Student: The target is a bacterial PIN domain-containing protein: MIGVDTNLLVRYLAQDDTTQSPLASQIIDGFTPEAPGYISQVVLVETVRVLTRSYRMSREAVASVIETLLRAREIVVDRADAGYLALATYRATKADFSDALIAHGGLLAGCTETLTFDKLAADHAGMRLVSP

The starting antibody Fv, numbered sequentially along each chain, is: VH: QVQLVQSGAEVKKPGSSVKVSCKASGGTFSNYAYNWVRQAPGQGLEWMGGIDVKFNNANYAQKFQGRVTITADKSTSTAYMELSSLRSEDTAVYYCARNGDYSTALGFAMEVWGQGTTVTVSS VL: QSVLTQPPSASGTPGQRVTISCSGSSSNFGRLSINWYQQLPGTAPKLLIYDNNKRHSGVPDRFSGSKSGTSASLAISGLQSEDEADYYCAAKLDFIVNFVFGGGIKLTVL

Here is the predicted structure of the unmutated complex.
């Protein structure tokens, strides 16, 4: 099992570099269920941020990328259970993906709630707003 | 050897819609991007939009945003382009084209082309 | 398309070398992978050159591509009558699927 860093994953997804994108494609398309690639939660969150902010991808397009990575038999995503729950929240609300992942990951770990100062996270990602 | 076979010629009235199909054979459909390019009589090539099948992500040229929908059906290895609110200036030959393999620089080019589908819009 | 610009026509005689140009007004031109397509009358386009200077399989070596500054060129040496066609430059832009064509150039072989 081979870990995938954010920059390699972004070259594969964006296909925007004539040298690095073919190499990233060779590596990632070479994974199998018997010898999979590994995506950590940090890489997943960082990738979503880059696609959203740097590439200005729509929420629908980003959701399709996340779902494809989660469902791929040749890819192991760290805490995929939290990933699927966060994806569902991301599609249904205005929540940032990372906030949804934090909240769902916390619940799966046995947290009764997740606290935030961010009104958007409280309104949409299932966190509790802490007011002065 | 990959071939792209498009649906047959269409004659349409202004205000209607057309849906053109592009069936891929002889290769893996889901690992490629598919493009739609049109050419009005006596005019140049015009990219309309395309779809990355693996991620089901479509993108459109600004000119066609809101009138064109590009989809893919993995089960039939077929890409589709639907153009709505047709006008006489939409009379053109419509081509589908597949990018090359993403593992090489051919992934940045439209390597394989369909035969074209003539769409005539007349009243 | 304002991104890629081509002259409307060019001509040459059999055996000559002809150069067909494509220019960009965008600051991003240097980063683009320029492709060249040939379209014979009544046929679908055919990929000739990809990634600025790489010949597609089966394309004769008398076709060559280059890119410098804000300009790209397709050169045809040993011009033949069957080279009479329309020639388009094109590029994939930065996002997942996004292309642009130049306006095309009609090459006449006299």
């Amino acid at each position: 099992m081979i870990g995938v860093d954010t920059n390699l994953l972004v070259r594969y997804l964006a296909q925007d570099d004539t040298t690095q994108s073919p190499l990233a494609s060779q590596i990632i398309d070479g994974f199998t269920p018997e010898a999979p690639g590994y995506i950590s939660q940090v890489v997943l969150v960082e990738t979503v941020r880059v696609l959203t902010r740097s590439y200005r991808m729509s929420r629908e397009a980003v959701a399709s990328v996340i779902e494809t990575l989660l469902r791929a038999r040749e890819i192991v995503v760290d805490r995929a259970d939290a990933g699927y729950l966060a994806l569902a929240t991301y599609r249904a609300t205005k929540a940032d993906f990372s906030d949804a992942l934090i909240a769902h990951g916390g619940l799966l770990a046995g947290c009764t709630e997740t606290l935030t100062f961010d009104k958007l996270a409280a309104d949409h990602a299932g966190m509790r707003l802490v007011s002065p | 050897q990959v071939q792209l076979v498009q649906s047959g010629a269409e004659v349409k009235k202004p205000g209607s819609s057309v849906k053109v199909s592009c069936k891929a054979s002889g290769g893996t459909f889901s690992n490629y991007a598919y493009n739609w390019v049109r050419q009005a009589p006596g005019q140049g090539l015009e990219w309309m939009g395309g779809i990355d099948v693996k991620f089901n992500n479509a993108n459109y040229a600004q000119k066609f945003q809101g009138r064109v929908t590009i989809t893919a059906d993995k089960s039939t290895s077929t890409a589709y382009m639907e153009l709505s609110s047709l006008r006489s200036e939409d009379t053109a030959v419509y081509y589908c084209a597949r990018n090359g393999d993403y593992s090489t620089a051919l992934g940045f080019a439209m390597e394989v082309w369909g035969q074209g589908t003539t769409v005539t819009v007349s009243s | 398309q304002s991104v890629l610009t081509q002259p409307p026509s060019a001509s040459g005689t059999p055996g000559q070398r002809v150069t067909i140009s494509c220019s960009g007004s965008s600051s991003n031109f240097g980063r683009l992978s320029i492709n060249w397509y040939q379209q014979l009358p009544g046929t679908a386009p055919k990929l000739l050159i990809y990634d600025n200077n790489k010949r597609h399989s089966g394309v004769p070596d008398r076709f060559s591509g280059s890119k410098s500054g804000t300009s790209a060129s397709l050169a045809i040496s040993g011009l033949q009558s069957e080279d009479e066609a329309d020639y388009y430059c094109a590029a994939k832009l930065d996002f997942i699927v996004n292309f642009v064509f130049g306006g095309g150039i009609k090459l006449t072989v006299l």

All structures and binding effects here are computed predictions, not measurements.

What does light-chain Lys92→Asn + Ile96→Leu do?

Tutor: It is predicted to be very harmful. In the parent sequence, light-chain Lys92 hydrogen-bonds to the backbone of target Gln15, and light-chain Ile96 rests against target Met57. The candidate has no reliable modelled complex. Asparagine may be too short to reach that backbone, but this pair cannot separate the two edits.

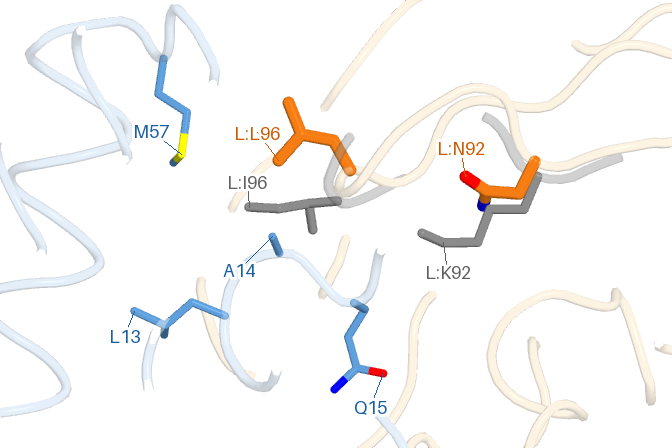
Light-chain Lys92→Asn + Ile96→Leu overlaid on the parent pose, with old side chains gray, new ones orange, and target Leu13, Ala14, Gln15 and Met57 blue. Here and below, any dashes link polar atoms that lie close in one sampled model; only those that persist from model to model count as bonds in the text.

Student: What about heavy-chain Tyr102→Thr?

Tutor: This candidate is predicted to bind better and becomes the parent sequence. Both residues at this CDR-H3 position contact target Gln15 and hydrogen-bond through their backbone to target Ser25. Threonine adds another hydrogen bond to Ser25, so its hydroxyl, held close to the main chain, probably explains the gain.

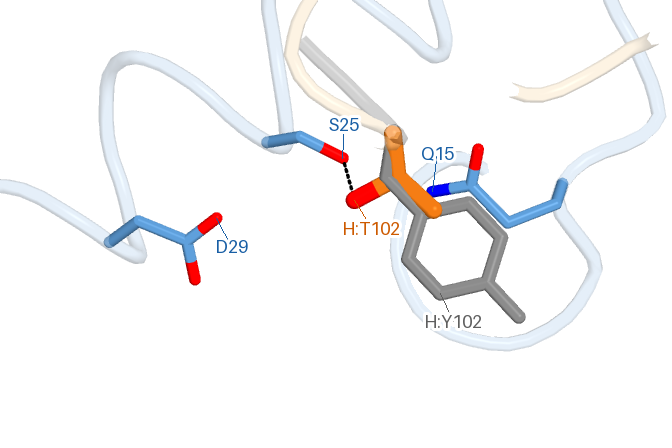
Heavy-chain Tyr102→Thr beside target Gln15, Ser25 and Asp29.

Student: And heavy-chain Ser103→Pro, next door?

Tutor: The calculation strongly disfavors it. The serine lies against target Gln26 and hydrogen-bonds to it through the backbone, whereas the proline candidate cannot be placed with confidence. Proline lacks a backbone NH and restricts the loop's shape, and either could disrupt that bond.

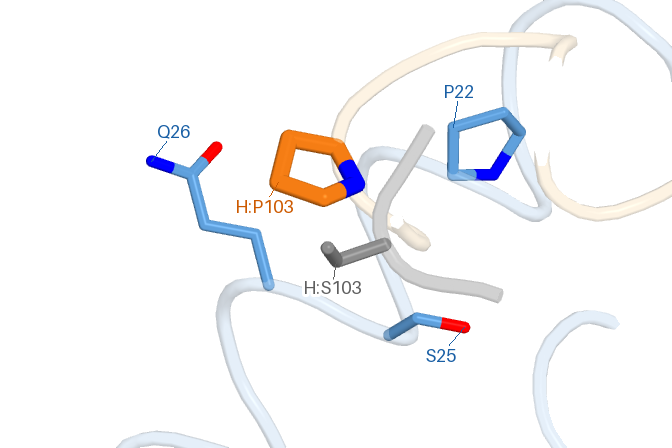
Heavy-chain Ser103→Pro with target Pro22, Ser25 and Gln26.

Student: How does heavy-chain Ala105→Asp + light-chain Phe95→Tyr fare?

Tutor: It is expected to be a weaker binder. Light-chain Phe95 sits against target Tyr55; tyrosine keeps that contact, bonds to the Tyr55 backbone and reaches target Ala14 and Met57. Heavy-chain Ala105 grazes target Pro22, and aspartate grazes Thr18 too. Meanwhile, heavy-chain Phe108 loses its contact with Pro22. Added contacts evidently need not help, and neither edit can be blamed alone.

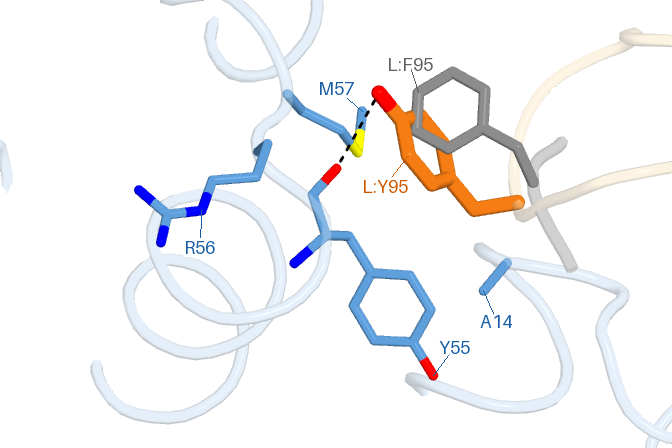
Light-chain Phe95→Tyr among target Ala14, Tyr55, Arg56 and Met57.

Student: What happens with heavy-chain Phe55→Tyr + light-chain Arg31→Leu?

Tutor: The predicted effect is strongly negative, leaving no dependable binding arrangement. Heavy-chain Phe55, in CDR-H2, nestles among target Tyr12, Leu13, Val65 and Thr68, while light-chain Arg31 only brushes target Thr18. A hydroxyl may be costly to bury in that largely nonpolar patch, though the arginine edit could contribute.

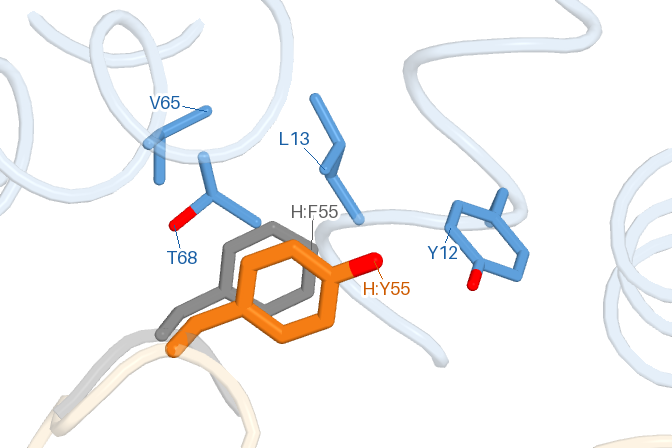
Heavy-chain Phe55→Tyr laid onto the parent pose, with target Tyr12, Leu13, Val65 and Thr68.

Student: And heavy-chain Asn57→Asp?

Tutor: It is predicted to bind worse. The CDR-H2 asparagine packs against target Ala61, but aspartate only skims Ala61 and Met57. Heavy-chain Phe55 gains a backbone hydrogen bond to target Ser64, apparently without compensating. A negative charge probably suits these nonpolar neighbors poorly.

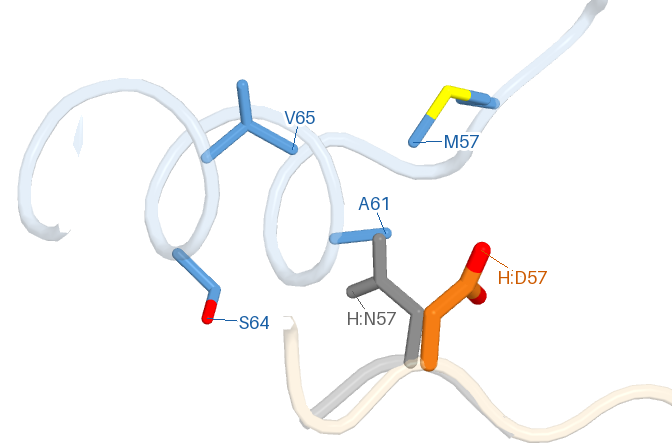
Heavy-chain Asn57→Asp near target Met57, Ala61, Ser64 and Val65.

Student: What of heavy-chain Thr102→Tyr + light-chain Phe95→Gly?

Tutor: A much weaker binder is expected, and no convincing complex emerges. The edits remove the threonine hydroxyl near target Ser25 and the ring resting on target Tyr55. The starting sequence forms a modelled interface with heavy-chain Tyr102, so glycine probably adds damage through lost packing or a looser CDR-L3.

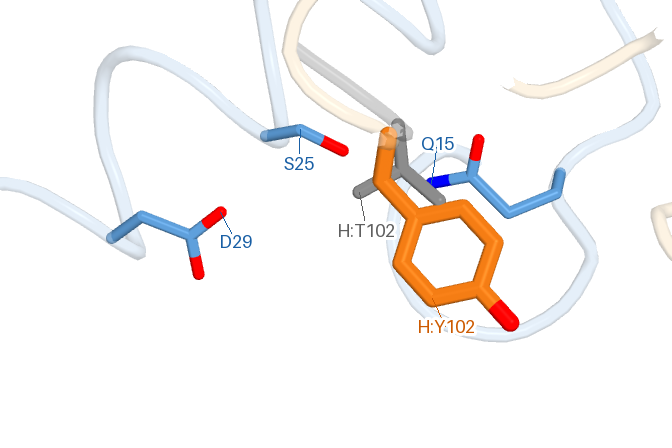
Heavy-chain Thr102→Tyr superimposed on the parent pose, with target Gln15, Ser25 and Asp29.

Student: How about heavy-chain Lys54→Met + light-chain Asp94→Lys?

Tutor: That pair is heavily disfavored by the calculation, and its placement is uncertain. Heavy-chain Lys54 hydrogen-bonds to target Tyr12, and methionine has no equivalent donor. Light-chain Asp94 makes only glancing contact with target Asp16 and Tyr55, but its charge is reversed. Either change might matter.

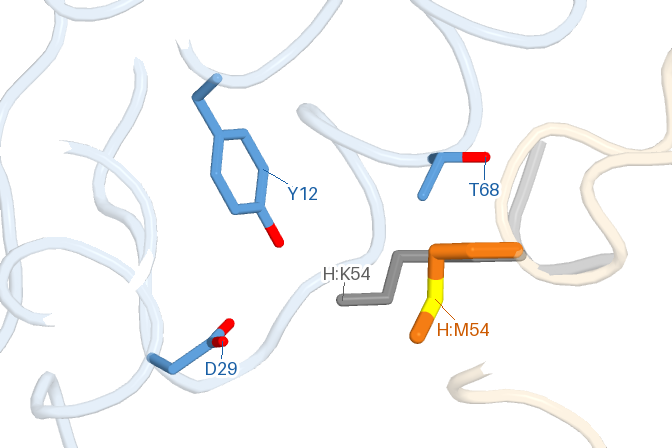
Heavy-chain Lys54→Met overlaid on the parent pose, with target Tyr12, Asp29 and Thr68.

Student: What does heavy-chain Phe55→Val + light-chain Asp51→Leu give?

Tutor: It is predicted to bind far worse, with no trustworthy pose. Valine is nonpolar but probably too small to span target Tyr12, Leu13, Val65 and Thr68 as the ring does. Light-chain Asp51, in CDR-L2, hardly reaches target Thr18, although its replacement cannot be cleared of blame.

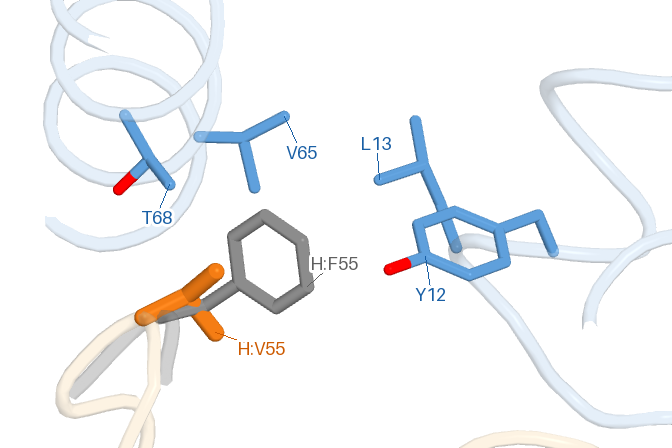
Heavy-chain Phe55→Val laid onto the parent pose, with target Tyr12, Leu13, Val65 and Thr68.

Student: And heavy-chain Phe108→Arg?

Tutor: This edit is predicted to be very harmful. The CDR-H3 ring lies along the target loop from Gln15 to Thr18 and against Ser21 and Pro22. With arginine, the model finds no settled complex. Target Asp16 and Asp17 might seem to invite a positive charge, but the surface appears to need a broad, flat ring.

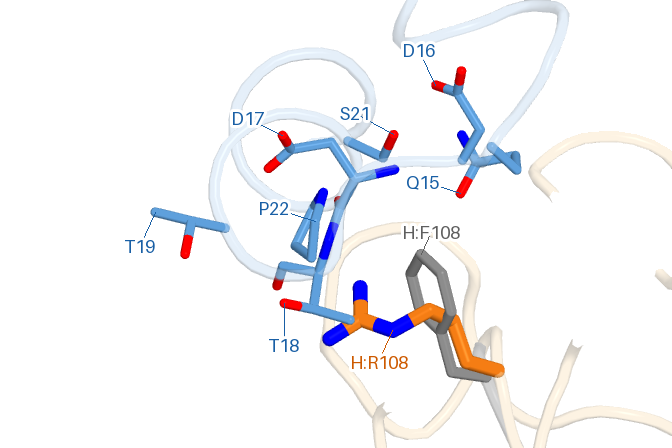
Heavy-chain Phe108→Arg superimposed on the parent pose, with target Gln15 through Thr19, Ser21 and Pro22.

Student: What about heavy-chain Ala105→Ile + light-chain Ile96→Thr?

Tutor: The predicted effect is large and negative, and the new contacts cannot be read reliably. In the parent sequence, light-chain Ile96 meets target Leu13, Ala14 and Met57, a nonpolar group that smaller, polar threonine may cover poorly. Extra bulk at heavy-chain 105, where alanine just brushes target Pro22, could also interfere.

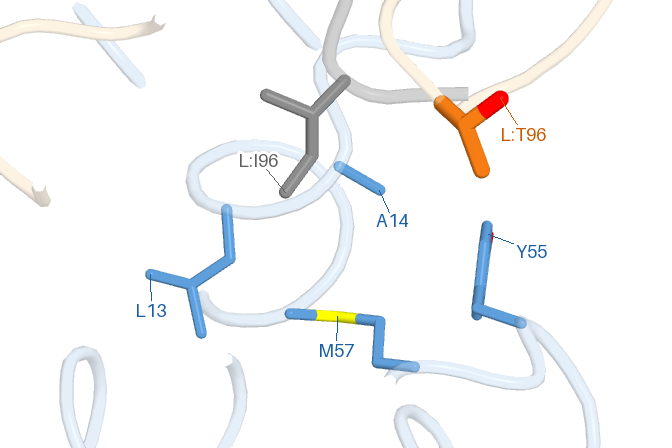
Light-chain Ile96→Thr overlaid on the parent pose, with target Leu13, Ala14, Tyr55 and Met57.

Student: How does heavy-chain Thr102→Leu compare?

Tutor: It is disfavored by the calculation. Leucine keeps the contact with target Gln15 and the backbone bond to target Ser25, but loses the side-chain bond, even as heavy-chain Ser103 gains contact with Ser25. Both leucine and tyrosine trail threonine, which supports a role for a closely held hydroxyl.

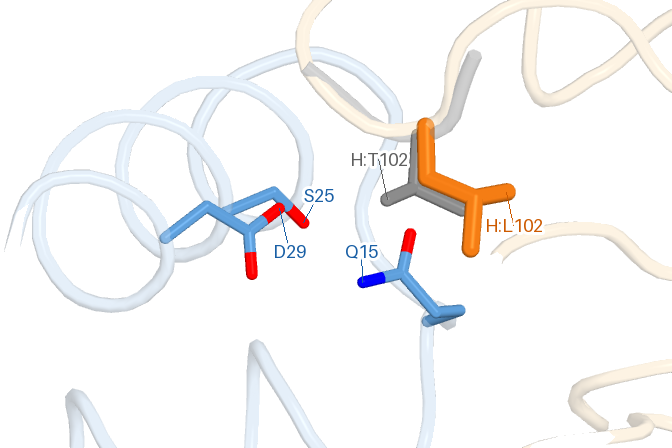
Heavy-chain Thr102→Leu beside target Gln15, Ser25 and Asp29.

Student: And light-chain Lys92→Asn by itself?

Tutor: It is expected to be a far weaker binder, with no credible docking arrangement. The long CDR-L3 lysine reaches the backbone of target Gln15, and asparagine lacks both its length and its charge. This edit could therefore account for the earlier paired result, leaving the effect of light-chain Ile96→Leu unknown.

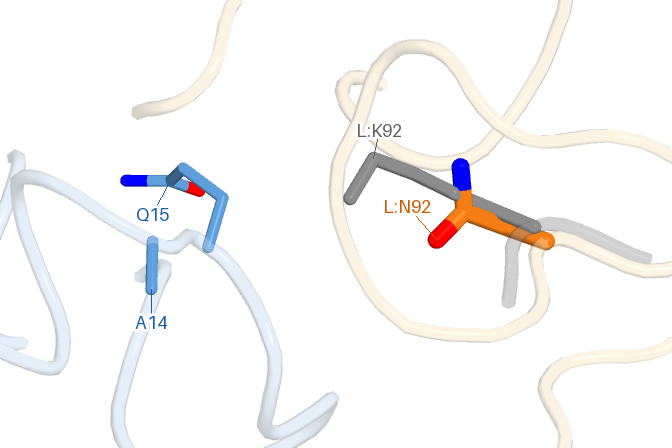
Light-chain Lys92→Asn with target Ala14 and Gln15.

Student: What does light-chain Asp94→Glu do?

Tutor: It is predicted to be harmless but no real help, so the parent sequence stays. Both acids only graze target Asp16 and Tyr55, which suggests room for a longer side chain of the same charge. Heavy-chain Phe55 gains a backbone bond to target Ser64, without evident benefit.

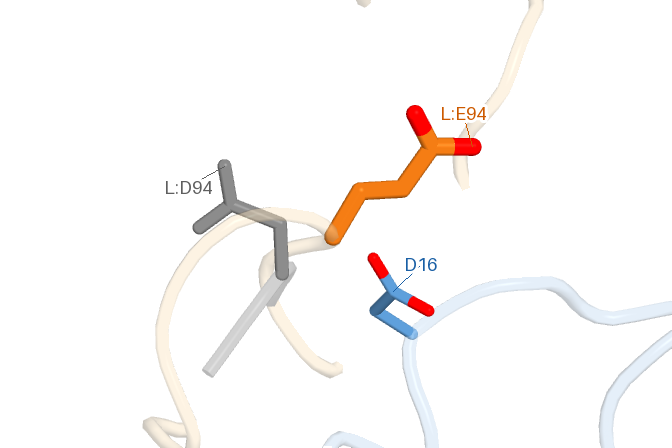
Light-chain Asp94→Glu near target Asp16.

Student: What about heavy-chain Ser103→Arg?

Tutor: The calculation favors it, and it becomes the parent sequence. Arginine retains serine's packing and backbone hydrogen bond with target Gln26, and also lies against target Ser25. No salt bridge appears, so the benefit plausibly comes from the long side chain covering more of the helix.

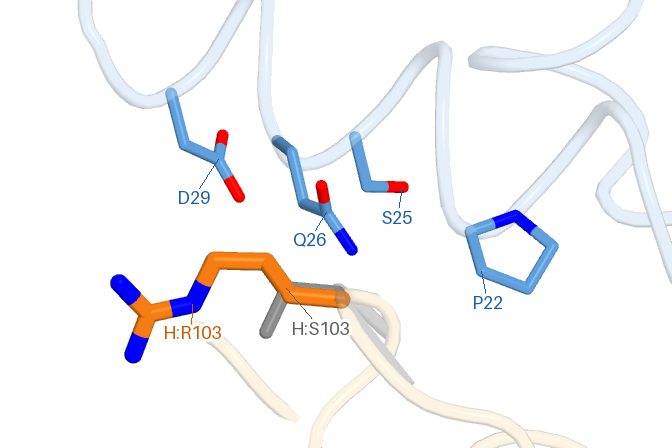
Heavy-chain Ser103→Arg with target Pro22, Ser25, Gln26 and Asp29.

Student: And heavy-chain Lys54→Arg + Asn57→Val?

Tutor: The pair is predicted to be helpful, and both edits are carried forward. Lysine hydrogen-bonds to target Tyr12 and contacts Thr68; arginine instead bonds to the backbones of target Tyr12 and Leu13, as its several donors allow. Valine, like asparagine, rests on target Ala61 and may match its methyl group better. Neither edit can take the credit alone.

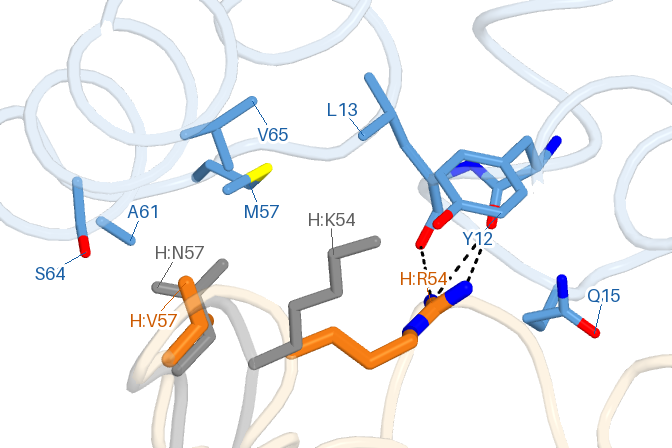
Heavy-chain Lys54→Arg + Asn57→Val with target Tyr12, Leu13, Gln15, Met57, Ala61, Ser64 and Val65.

Student: Which candidate ranks highest overall?

Tutor: That last one, carrying heavy-chain Lys54→Arg + Asn57→Val + Tyr102→Thr + Ser103→Arg with the light chain unchanged. It is predicted to bind far better than the start, with a confidently modelled interface. Its sequence is: VH: QVQLVQSGAEVKKPGSSVKVSCKASGGTFSNYAYNWVRQAPGQGLEWMGGIDVRFNVANYAQKFQGRVTITADKSTSTAYMELSSLRSEDTAVYYCARNGDTRTALGFAMEVWGQGTTVTVSS VL: QSVLTQPPSASGTPGQRVTISCSGSSSNFGRLSINWYQQLPGTAPKLLIYDNNKRHSGVPDRFSGSKSGTSASLAISGLQSEDEADYYCAAKLDFIVNFVFGGGIKLTVL

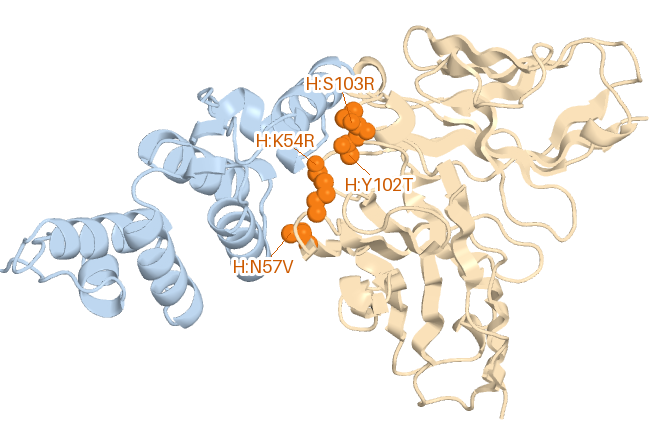
The whole final complex, with the target pale blue, the binder pale orange and side chains that differ from the start as orange spheres.

Student: So what does this target want from a binder?

Tutor: The predictions favor nonpolar packing alongside well-placed hydrogen bonds. Phenylalanine suits heavy-chain 55, against target Tyr12, Leu13, Val65 and Thr68, and heavy-chain 108, along the target's Gln15 to Thr18 loop. Light-chain Phe95 and Ile96 together cover target Tyr55 and Met57.

Long, positively charged donors at heavy-chain 54 and light-chain 92 reach the target backbone from Tyr12 to Gln15. At target Ser25 and Gln26, the preference is for threonine at heavy-chain 102 and arginine at 103. Heavy-chain 57 fares best uncharged, with valine favored in combination with Arg54.

The predictions argue against asparagine at light-chain 92 and, in the heavy chain, aspartate at 57, tyrosine or leucine at 102, proline at 103 and arginine at 108. Making heavy-chain 55 or light-chain 95 and 96 smaller or more polar also looks risky, as does removing the donor at heavy-chain 54, though that evidence comes from paired edits.